The antibody Fv considered here covers a surface made mostly of loops on a bacterial FHA domain-containing protein. Arginine and lysine side chains lie there among acidic and small polar residues.

Target sequence: MAARRGASDDFSSEDAAPASGKHLDPTRAGSVKFGLEEAEESGDHAFHEIVTDIFRIGRDPESNLVLKNDTKTSRRHASIKRQGIRYILQDEGSSNGTLVNGAKITGPVDLKIGDTVTIGSREFKFTRNS

Starting Fv: VH: QVQLQQSGAELARPGASVKLSCKASGYTFTNNILNWVKQRTGQGLEWIGEINPADGYAYYNEKFKGKATLTADKSSSTAYMQLSSLTSEDSAVYFCTRKQQPSLHFHGPRFYWGQGTLVTVSA VL: QAVVTQESALTTSPGETVTLTCRSSTGAITTDDNLNWVQEKPDHLFTGLIGGTTYRIPGVPARFSGSLIGDKAALTITGAQTEDEAIYFCALDYMDEWVFGGGTKLTVL

Co-folded model of the target and the binder:
């Protein structure tokens, strides 16, 4: 990839993102986006960028990711806290639990690139989109 | 053993307010949502609302918005429900219930009930 | 708006097996639903029996079991005892609101 031009507002990338299969190049602030990727029925993928320090997921319309009409999802189902380069997933007292890589979580989980997250009937992949 | 110890019976006049308590023991208070349920004599059960003690977030059945206010005190492991502007329709037994979230060992939440608090509103 | 329906009353005898049912107006109850069974004894003593449709709560006697029968949830008491005389409610978690059935009064004679 061509050289980064000097960004006077260059913030160190928070890409202590896992080295597994990812470019190691220093990530420029504002150019790397972390989020939840979901396959759509059309065959396209939706990417839900985590842009807040607390990213709430559920059927509540005030959620950052609103899972409308999914009866297996609670109003306040799960959240992802962004703490520096860490993305910490937590179940918020859901009725059906939150799964990471097929297993129900019992406490906060430090998400790694490629982790699958299941909430209700929906499945997402934690990834970066740069 | 999980226990939810509720406060004693209340006798109140119309227009007053009462505050009921629900003290939790036998688990980490902030890990589970607490629900409140109303039972009137001769009628079934009605869900009032829930509170997450970790952050104080409360969500209400629409019927009880403006009637019930849910709070929690983490330092005493105690949840509270205030009922305001009491009428005879508020005479009932009120229960708190603990929602234990599912895990690898069970697939749905489990509920543990307090002993109930009788509220009597009489002119 | 969801409506949950139960038998109003059932009569059984000590040692018999009795099954109480719970139907939802929102459709068939499945293993993906969160339905609870709770017992009420005098005076207003509520004890949770079943959570997650089929899972017995710790400390509940083994004679109580939760299951599905067709499109309904079921509570079965295998070998009913006189102390099982009580009112039994089912409660469905529908869209994070609890909807209670009207309760079944079980008489053990």
């Amino acid at each position: 990839m061509a050289a980064r031009r000097g960004a006077s507002d260059d913030f160190s990338s928070e890409d202590a993102a896992p080295a597994s299969g990812k470019h190691l190049d220093p990530t420029r602030a504002g150019s790397v986006k972390f989020g939840l990727e979901e396959a759509e029925e059309s065959g396209d993928h939706a990417f839900h960028e985590i842009v807040t320090d607390i990213f709430r997921i559920g059927r509540d319309p005030e959620s950052n990711l609103v899972l409308k009409n999914d009866t297996k999802t609670s109003r306040r189902h799960a959240s992802i806290k962004r703490q520096g380069i860490r993305y910490i997933l937590q179940d918020e007292g859901s009725s059906n639990g939150t799964l990471v890589n097929g297993a129900k979580i019992t406490g906060p989980v430090d998400l790694k690139i490629g982790d699958t997250v299941t909430i209700g009937s929906r499945e997402f992949k934690f990834t970066r989109n740069s | 053993q999980v226990q939810l110890q509720q406060s004693g019976a209340e006798l109140a006049r119309p227009g007053a307010s009462v505050k009921l308590s629900c003290k939790a023991s036998g688990y980490t208070f902030t890990n589970n949502i607490l629900n409140w349920v109303k039972q009137r004599t001769g009628q079934g059960l009605e869900w009032i609302g829930e509170i997450n003690p970790a952050d104080g977030y409360a969500y209400y059945n629409e019927k009880f918005k403006g009637k019930a206010t849910l709070t929690a005190d983490k330092s005493s492991s105690t949840a509270y429900m205030q009922l305001s502007s009491l009428t005879s329709e508020d005479s009932a037994v009120y229960f708190c219930t603990r929602k234990q979230q599912p895990s690898l060992h069970f697939h749905g939440p489990r509920f543990y009930w307090g002993q109930g608090t009788l509220v009597t509103v009489s002119a | 708006q969801a409506v949950v329906t139960q038998e109003s009353a059932l009569t059984t005898s000590p040692g018999e097996t009795v099954t109480l049912t719970c139907r939802s107006s929102t459709g068939a109850i499945t293993t993906d639903d969160n339905l609870n069974w709770v017992q009420e004894k005098p005076d207003h003593l509520f004890t949770g029996l079943i959570g997650g449709t089929t899972y017995r709560i710790p400390g509940v006697p083994a004679r109580f079991s939760g299951s599905l029968i067709g499109d309904k949830a079921a509570l079965t008491i295998t070998g009913a005892q006189t102390e099982d005389e009580a009112i039994y409610f089912c409660a469905l978690d529908y869209m994070d609101e609890w909807v209670f059935g009207g309760g079944t009064k079980l008489t053990v004679l």

All structures and changes in binding described below come from computation, not experiment. Numbering runs sequentially along each chain. Antibody residues are marked VH or VL, and unmarked residues belong to the target. Each variant is compared with its parent, the best design up to that point.

## Variant 1: VH A54R

VH Ala54, in CDR-H2, has no steady contact with the target. With arginine in its place, predicted affinity rises, and the variant becomes the parent. The longer side chain packs against Gln90, hydrogen-bonds to the Asp91 backbone and forms a salt bridge with Glu92. Reaching this acidic patch probably explains the gain, although contacts elsewhere also rearrange.

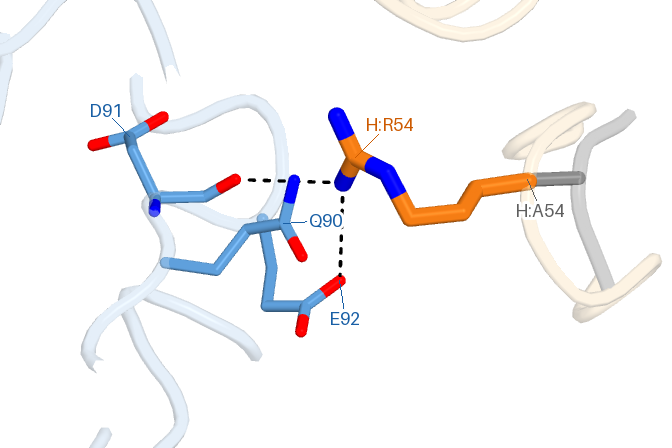
VH A54R is shown with the old side chain in gray, the new one in orange, and target residues Gln90, Asp91 and Glu92 in blue. Throughout, dashed lines are the polar contacts of just the one model drawn; some don't hold up in repeat predictions, and the text doesn't count them.

## Variant 2: VH I33K + VH H107G

VH Ile33 in CDR-H1 rests on Gly93, while VH His107 in CDR-H3 grazes Asn96 and Lys104. The pair of mutations is computed to be unfavorable and is dropped. The lysine adds a hydrogen bond to the Glu92 backbone and the glycine backbone bonds to Lys104, but packing on Gln90, Ser95 and Asn96 is lost elsewhere. Neither mutation can be blamed alone.

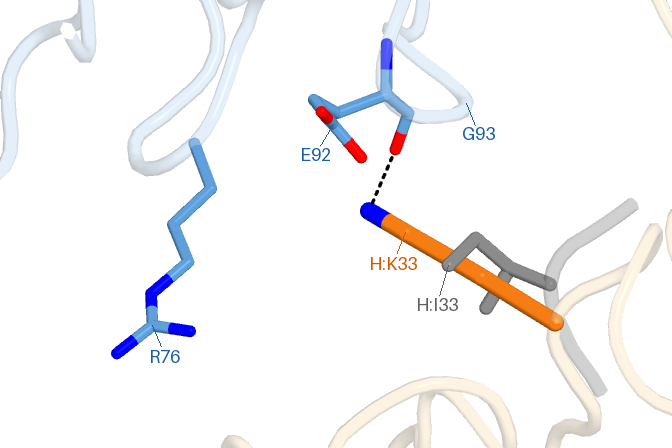
VH I33K is shown with target residues Arg76, Glu92 and Gly93.

## Variant 3: VH H105T + VL D93P

VH His105 in CDR-H3 makes no lasting contact, and VL Asp93 in CDR-L3 hydrogen-bonds to Ser95. This variant is superior by the score, so both mutations are kept. The threonine also lacks steady contact, whereas the proline packs against Ser95 and Asn96. The Fv shifts, gaining VL bonds to Lys72 and Ser95 and losing some VH contacts. Proline may reshape its loop, but the two mutations are not tested separately.

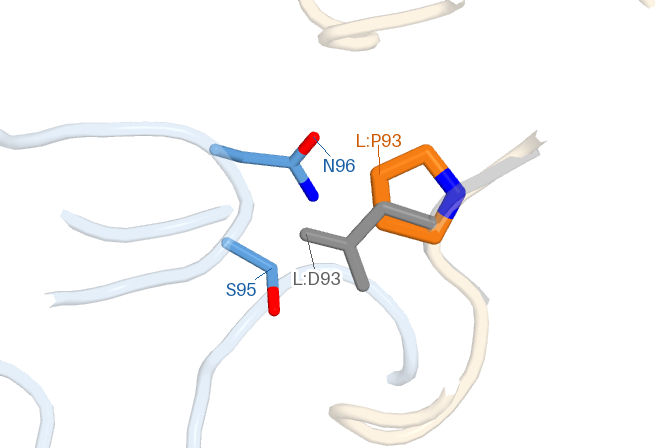
VL D93P is shown beside target Ser95 and Asn96, with the old binder laid onto the new pose.

## Variant 4: VH Y59D

VH Tyr59 in CDR-H2 lies against Arg75. Computed binding goes down with aspartate, and the parent stands. The new residue still touches Arg75 and even forms a salt bridge with it. A broad aromatic ring may be worth more here than a charge pair that must shed water to form.

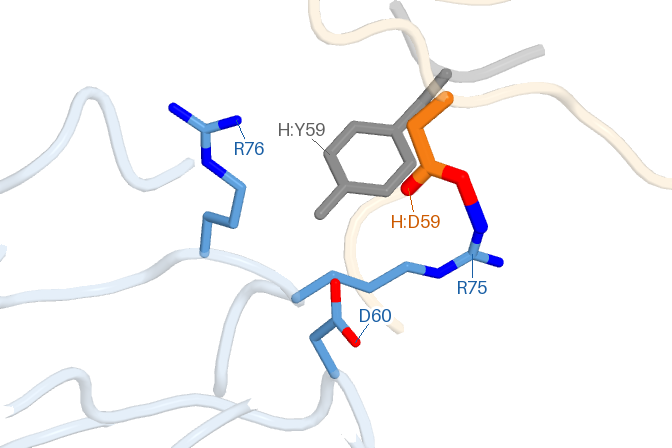
VH Y59D appears with target residues Asp60, Arg75 and Arg76.

## Variant 5: VL D96T

VL Asp96 in CDR-L3 hydrogen-bonds to Ser74, Ser95 and the Arg75 backbone. Predicted affinity falls sharply, and the mutation is discarded. The variant cannot be placed reliably on the target, so its contacts are unknown. A carboxylate can accept several hydrogen bonds at once, a role that threonine probably cannot fill.

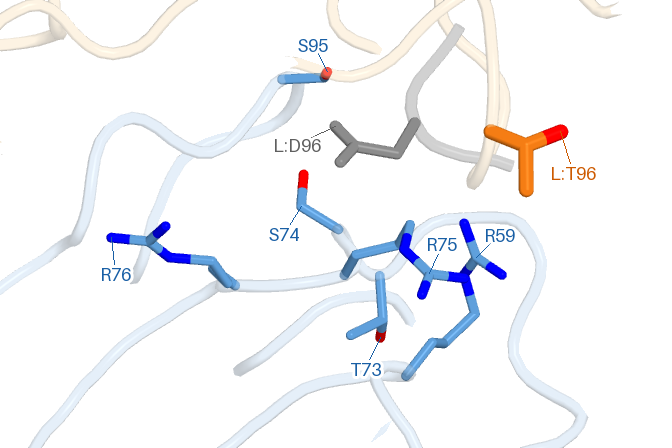
VL D96T is laid onto the parent's pose among target residues including Arg59, Ser74, Arg75 and Ser95.

## Variant 6: VH R54L + VL P93M

VH Arg54 pairs with Glu92 but sits near the like charge of Arg76, and VL Pro93 contacts Ser95 and Asn96. The predicted effect is strongly negative, and neither mutation is kept. No trustworthy model of the complex emerges. Loss of the salt bridge, replacement of the compact proline, or both could be responsible.

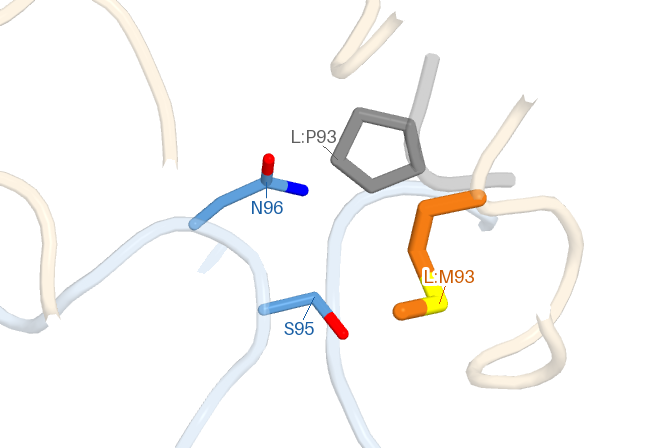
VL P93M is shown with target Ser95 and Asn96.

## Variant 7: VH K99N

VH Lys99 in CDR-H3 hydrogen-bonds to the backbone of Gly93 and Ser94. Predicted affinity is essentially unchanged, so the parent keeps its lysine. The shorter asparagine has no steady contact, suggesting that the lysine's bonds contribute little net energy in this parent.

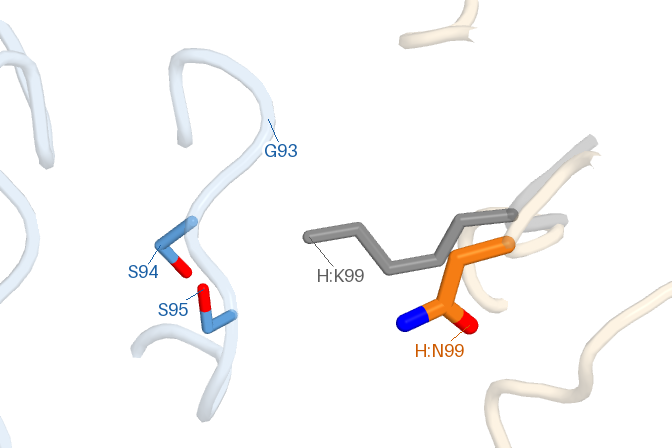
VH K99N appears beside target Gly93, Ser94 and Ser95.

## Variant 8: VH P109V

VH Pro109 in CDR-H3 only brushes Lys104. Computed binding goes up, and valine is carried forward. It makes only faint contact with Ser94 and Ser95, but VH Lys99 now bonds to Ser95 and VH Gln101 to the Ser94 backbone. The benefit is probably indirect, as removing proline may let the loop settle against the target.

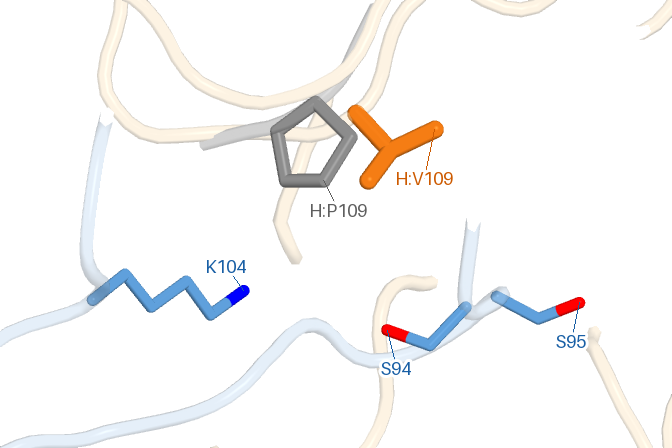
VH P109V is shown with target Ser94, Ser95 and Lys104.

## Variant 9: VL D96G

In the current parent, VL Asp96 bonds to Ser74, Ser95 and the Arg75 backbone, and also forms a salt bridge with Arg75. The glycine variant is far inferior by the score and is set aside. Its position on the target is uncertain. As with threonine, the likely cause is loss of the carboxylate that links two target loops.

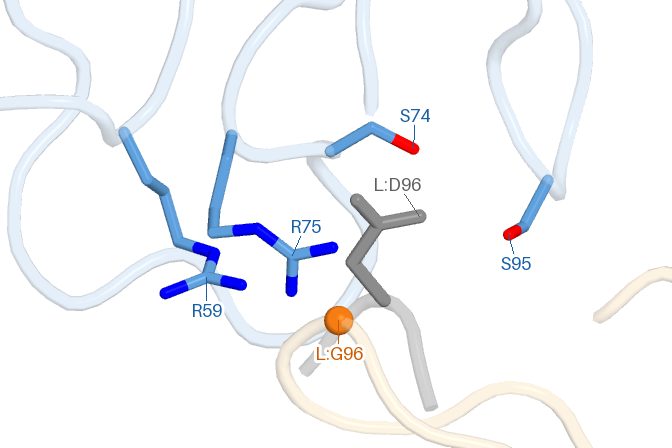
VL D96G is laid onto the parent's pose with target Arg59, Ser74, Arg75 and Ser95.

## Variant 10: VH H107R

VH His107 lightly touches Lys104 and Thr106. The predicted effect of arginine is neutral, and histidine stays. The arginine merely grazes Lys104, as might be expected of a peripheral position that contributes little.

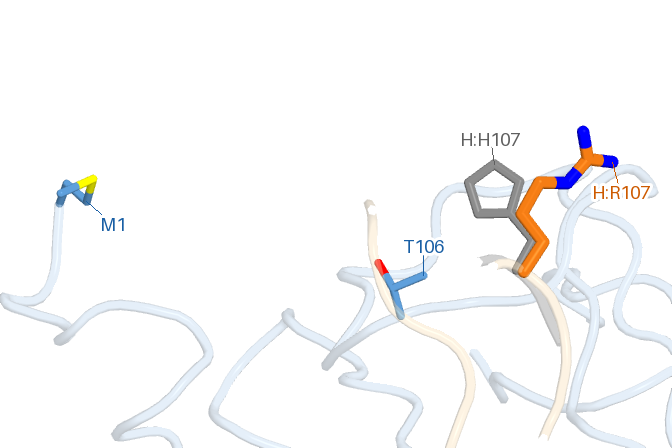
VH H107R appears with target Met1 and Thr106.

## Variant 11: VL N34S

VL Asn34 in CDR-L1 hydrogen-bonds to the Ser95 backbone, packs against Asn96 and bonds to that residue through its own backbone. Serine is computed to be favorable and joins the parent. It preserves those hydrogen bonds and adds one from its side chain to Asn96, although neither it nor VL Pro93 now packs on that residue. A small hydroxyl side chain seems to suit this polar site.

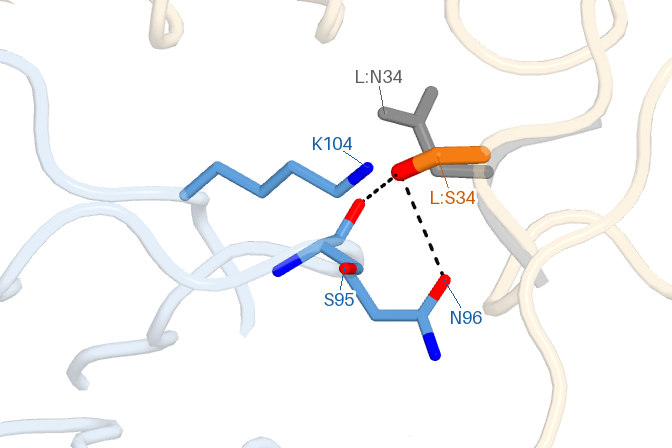
VL N34S is shown with target Ser95, Asn96 and Lys104.

## Variant 12: VH Y57S

VH Tyr57 in CDR-H2 hydrogen-bonds to Asp60 and leans on Arg76. Predicted affinity falls, so tyrosine is retained. Serine bonds to Arg76, and VL gains bonds to Lys104, but these apparently cannot replace a ring that both covers the arginine and carries a hydroxyl out to Asp60.

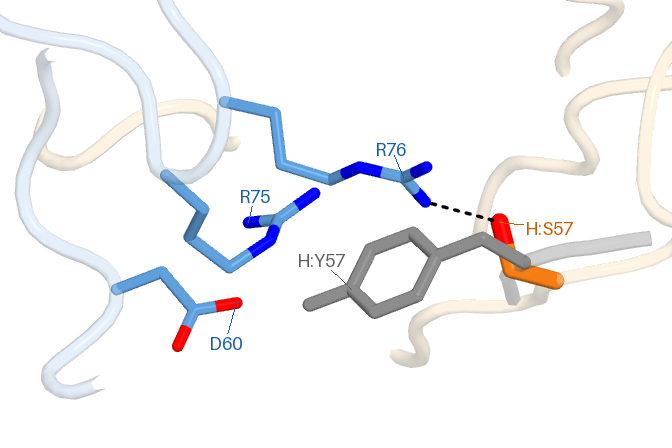
VH Y57S appears with target Asp60, Arg75 and Arg76.

## Variant 13: VL P93V

VL Pro93 sits against Ser95. With valine, computed binding goes down steeply, and the parent is unchanged. Valine still touches Ser95, but packing is lost between VH Ile33 and Gly93 and between VL Trp98 and Ser95. Proline's constrained backbone may organize the surrounding interface, though the contacts alone hardly explain so large a drop.

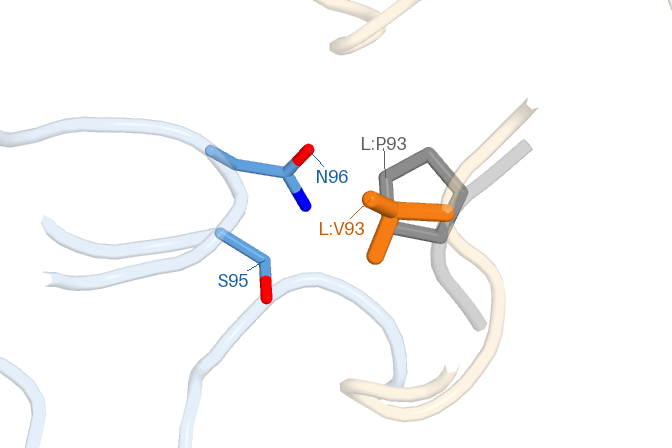
VL P93V is shown beside target Ser95 and Asn96.

## Variant 14: VL S34T

VL Ser34 hydrogen-bonds to Asn96 and the Ser95 backbone. Threonine has a negative predicted effect and is not adopted. It makes the same bonds and also packs against Asn96, as asparagine did. Since both larger residues trail serine, this extra contact may amount to crowding.

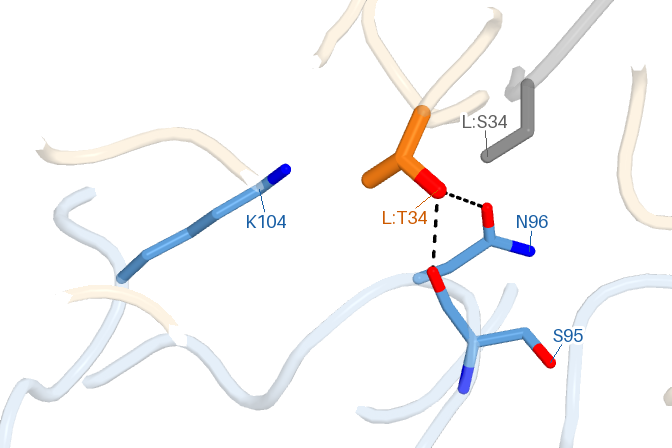
VL S34T appears with target Ser95, Asn96 and Lys104.

## Variant 15: VH I33R

VH Ile33 packs against Gly93. The arginine variant is inferior by the score, so isoleucine remains. Arginine keeps that contact and bonds to the Glu92 backbone, while VL gains polar contacts with Lys104 and Arg75. These additions do not explain the decline. Partly burying a positive charge may be costly, which would also fit the lysine in variant 2.

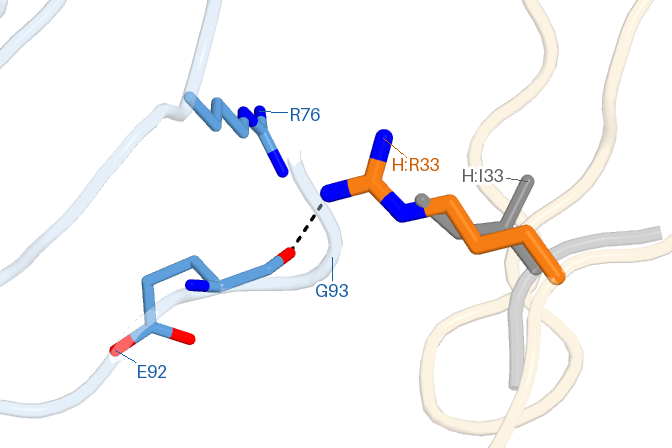
VH I33R is shown with target Arg76, Glu92 and Gly93.

## The resulting design

The best design is variant 11, which carries VH A54R + VH H105T + VH P109V + VL N34S + VL D93P. It is far superior to the starting Fv by the score, and its interface is predicted with confidence.

Final Fv: VH: QVQLQQSGAELARPGASVKLSCKASGYTFTNNILNWVKQRTGQGLEWIGEINPRDGYAYYNEKFKGKATLTADKSSSTAYMQLSSLTSEDSAVYFCTRKQQPSLTFHGVRFYWGQGTLVTVSA VL: QAVVTQESALTTSPGETVTLTCRSSTGAITTDDSLNWVQEKPDHLFTGLIGGTTYRIPGVPARFSGSLIGDKAALTITGAQTEDEAIYFCALPYMDEWVFGGGTKLTVL

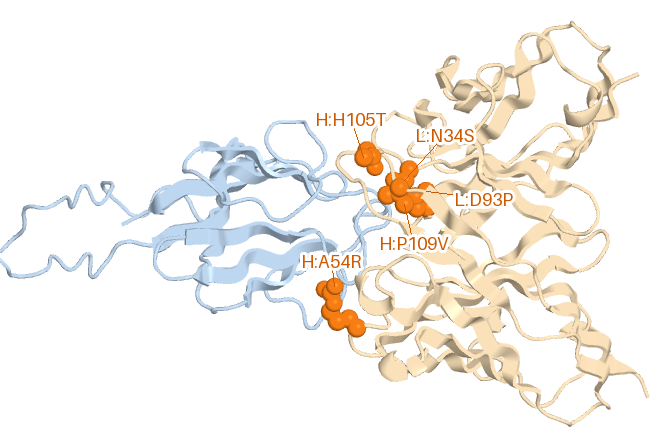
The whole final complex is shown with the target in pale blue, the binder in pale orange, and side chains that differ from the start as orange spheres.

The predictions favor a binder that holds the target loops around Ser74 and Ser95 with closely fitted VL side chains: aspartate at VL 96 to accept hydrogen bonds, proline at VL 93 against Ser95, and a small serine at VL 34 beside Asn96. In VH, they favor tyrosines at 57 and 59 over Arg76 and Arg75, isoleucine at 33 on Gly93, arginine at 54 near Glu92, and valine rather than proline at 109. VH 99 and VH 107 each tolerate the one substitution tested alone.

The predictions argue most strongly against replacing VL Asp96 or VL Pro93. They also disfavor enlarging VL Ser34, trading either VH tyrosine for a small polar residue, and placing a positive charge at VH 33. On this surface, a new hydrogen bond or salt bridge does not by itself raise predicted affinity, particularly when it replaces a side chain that already packs well.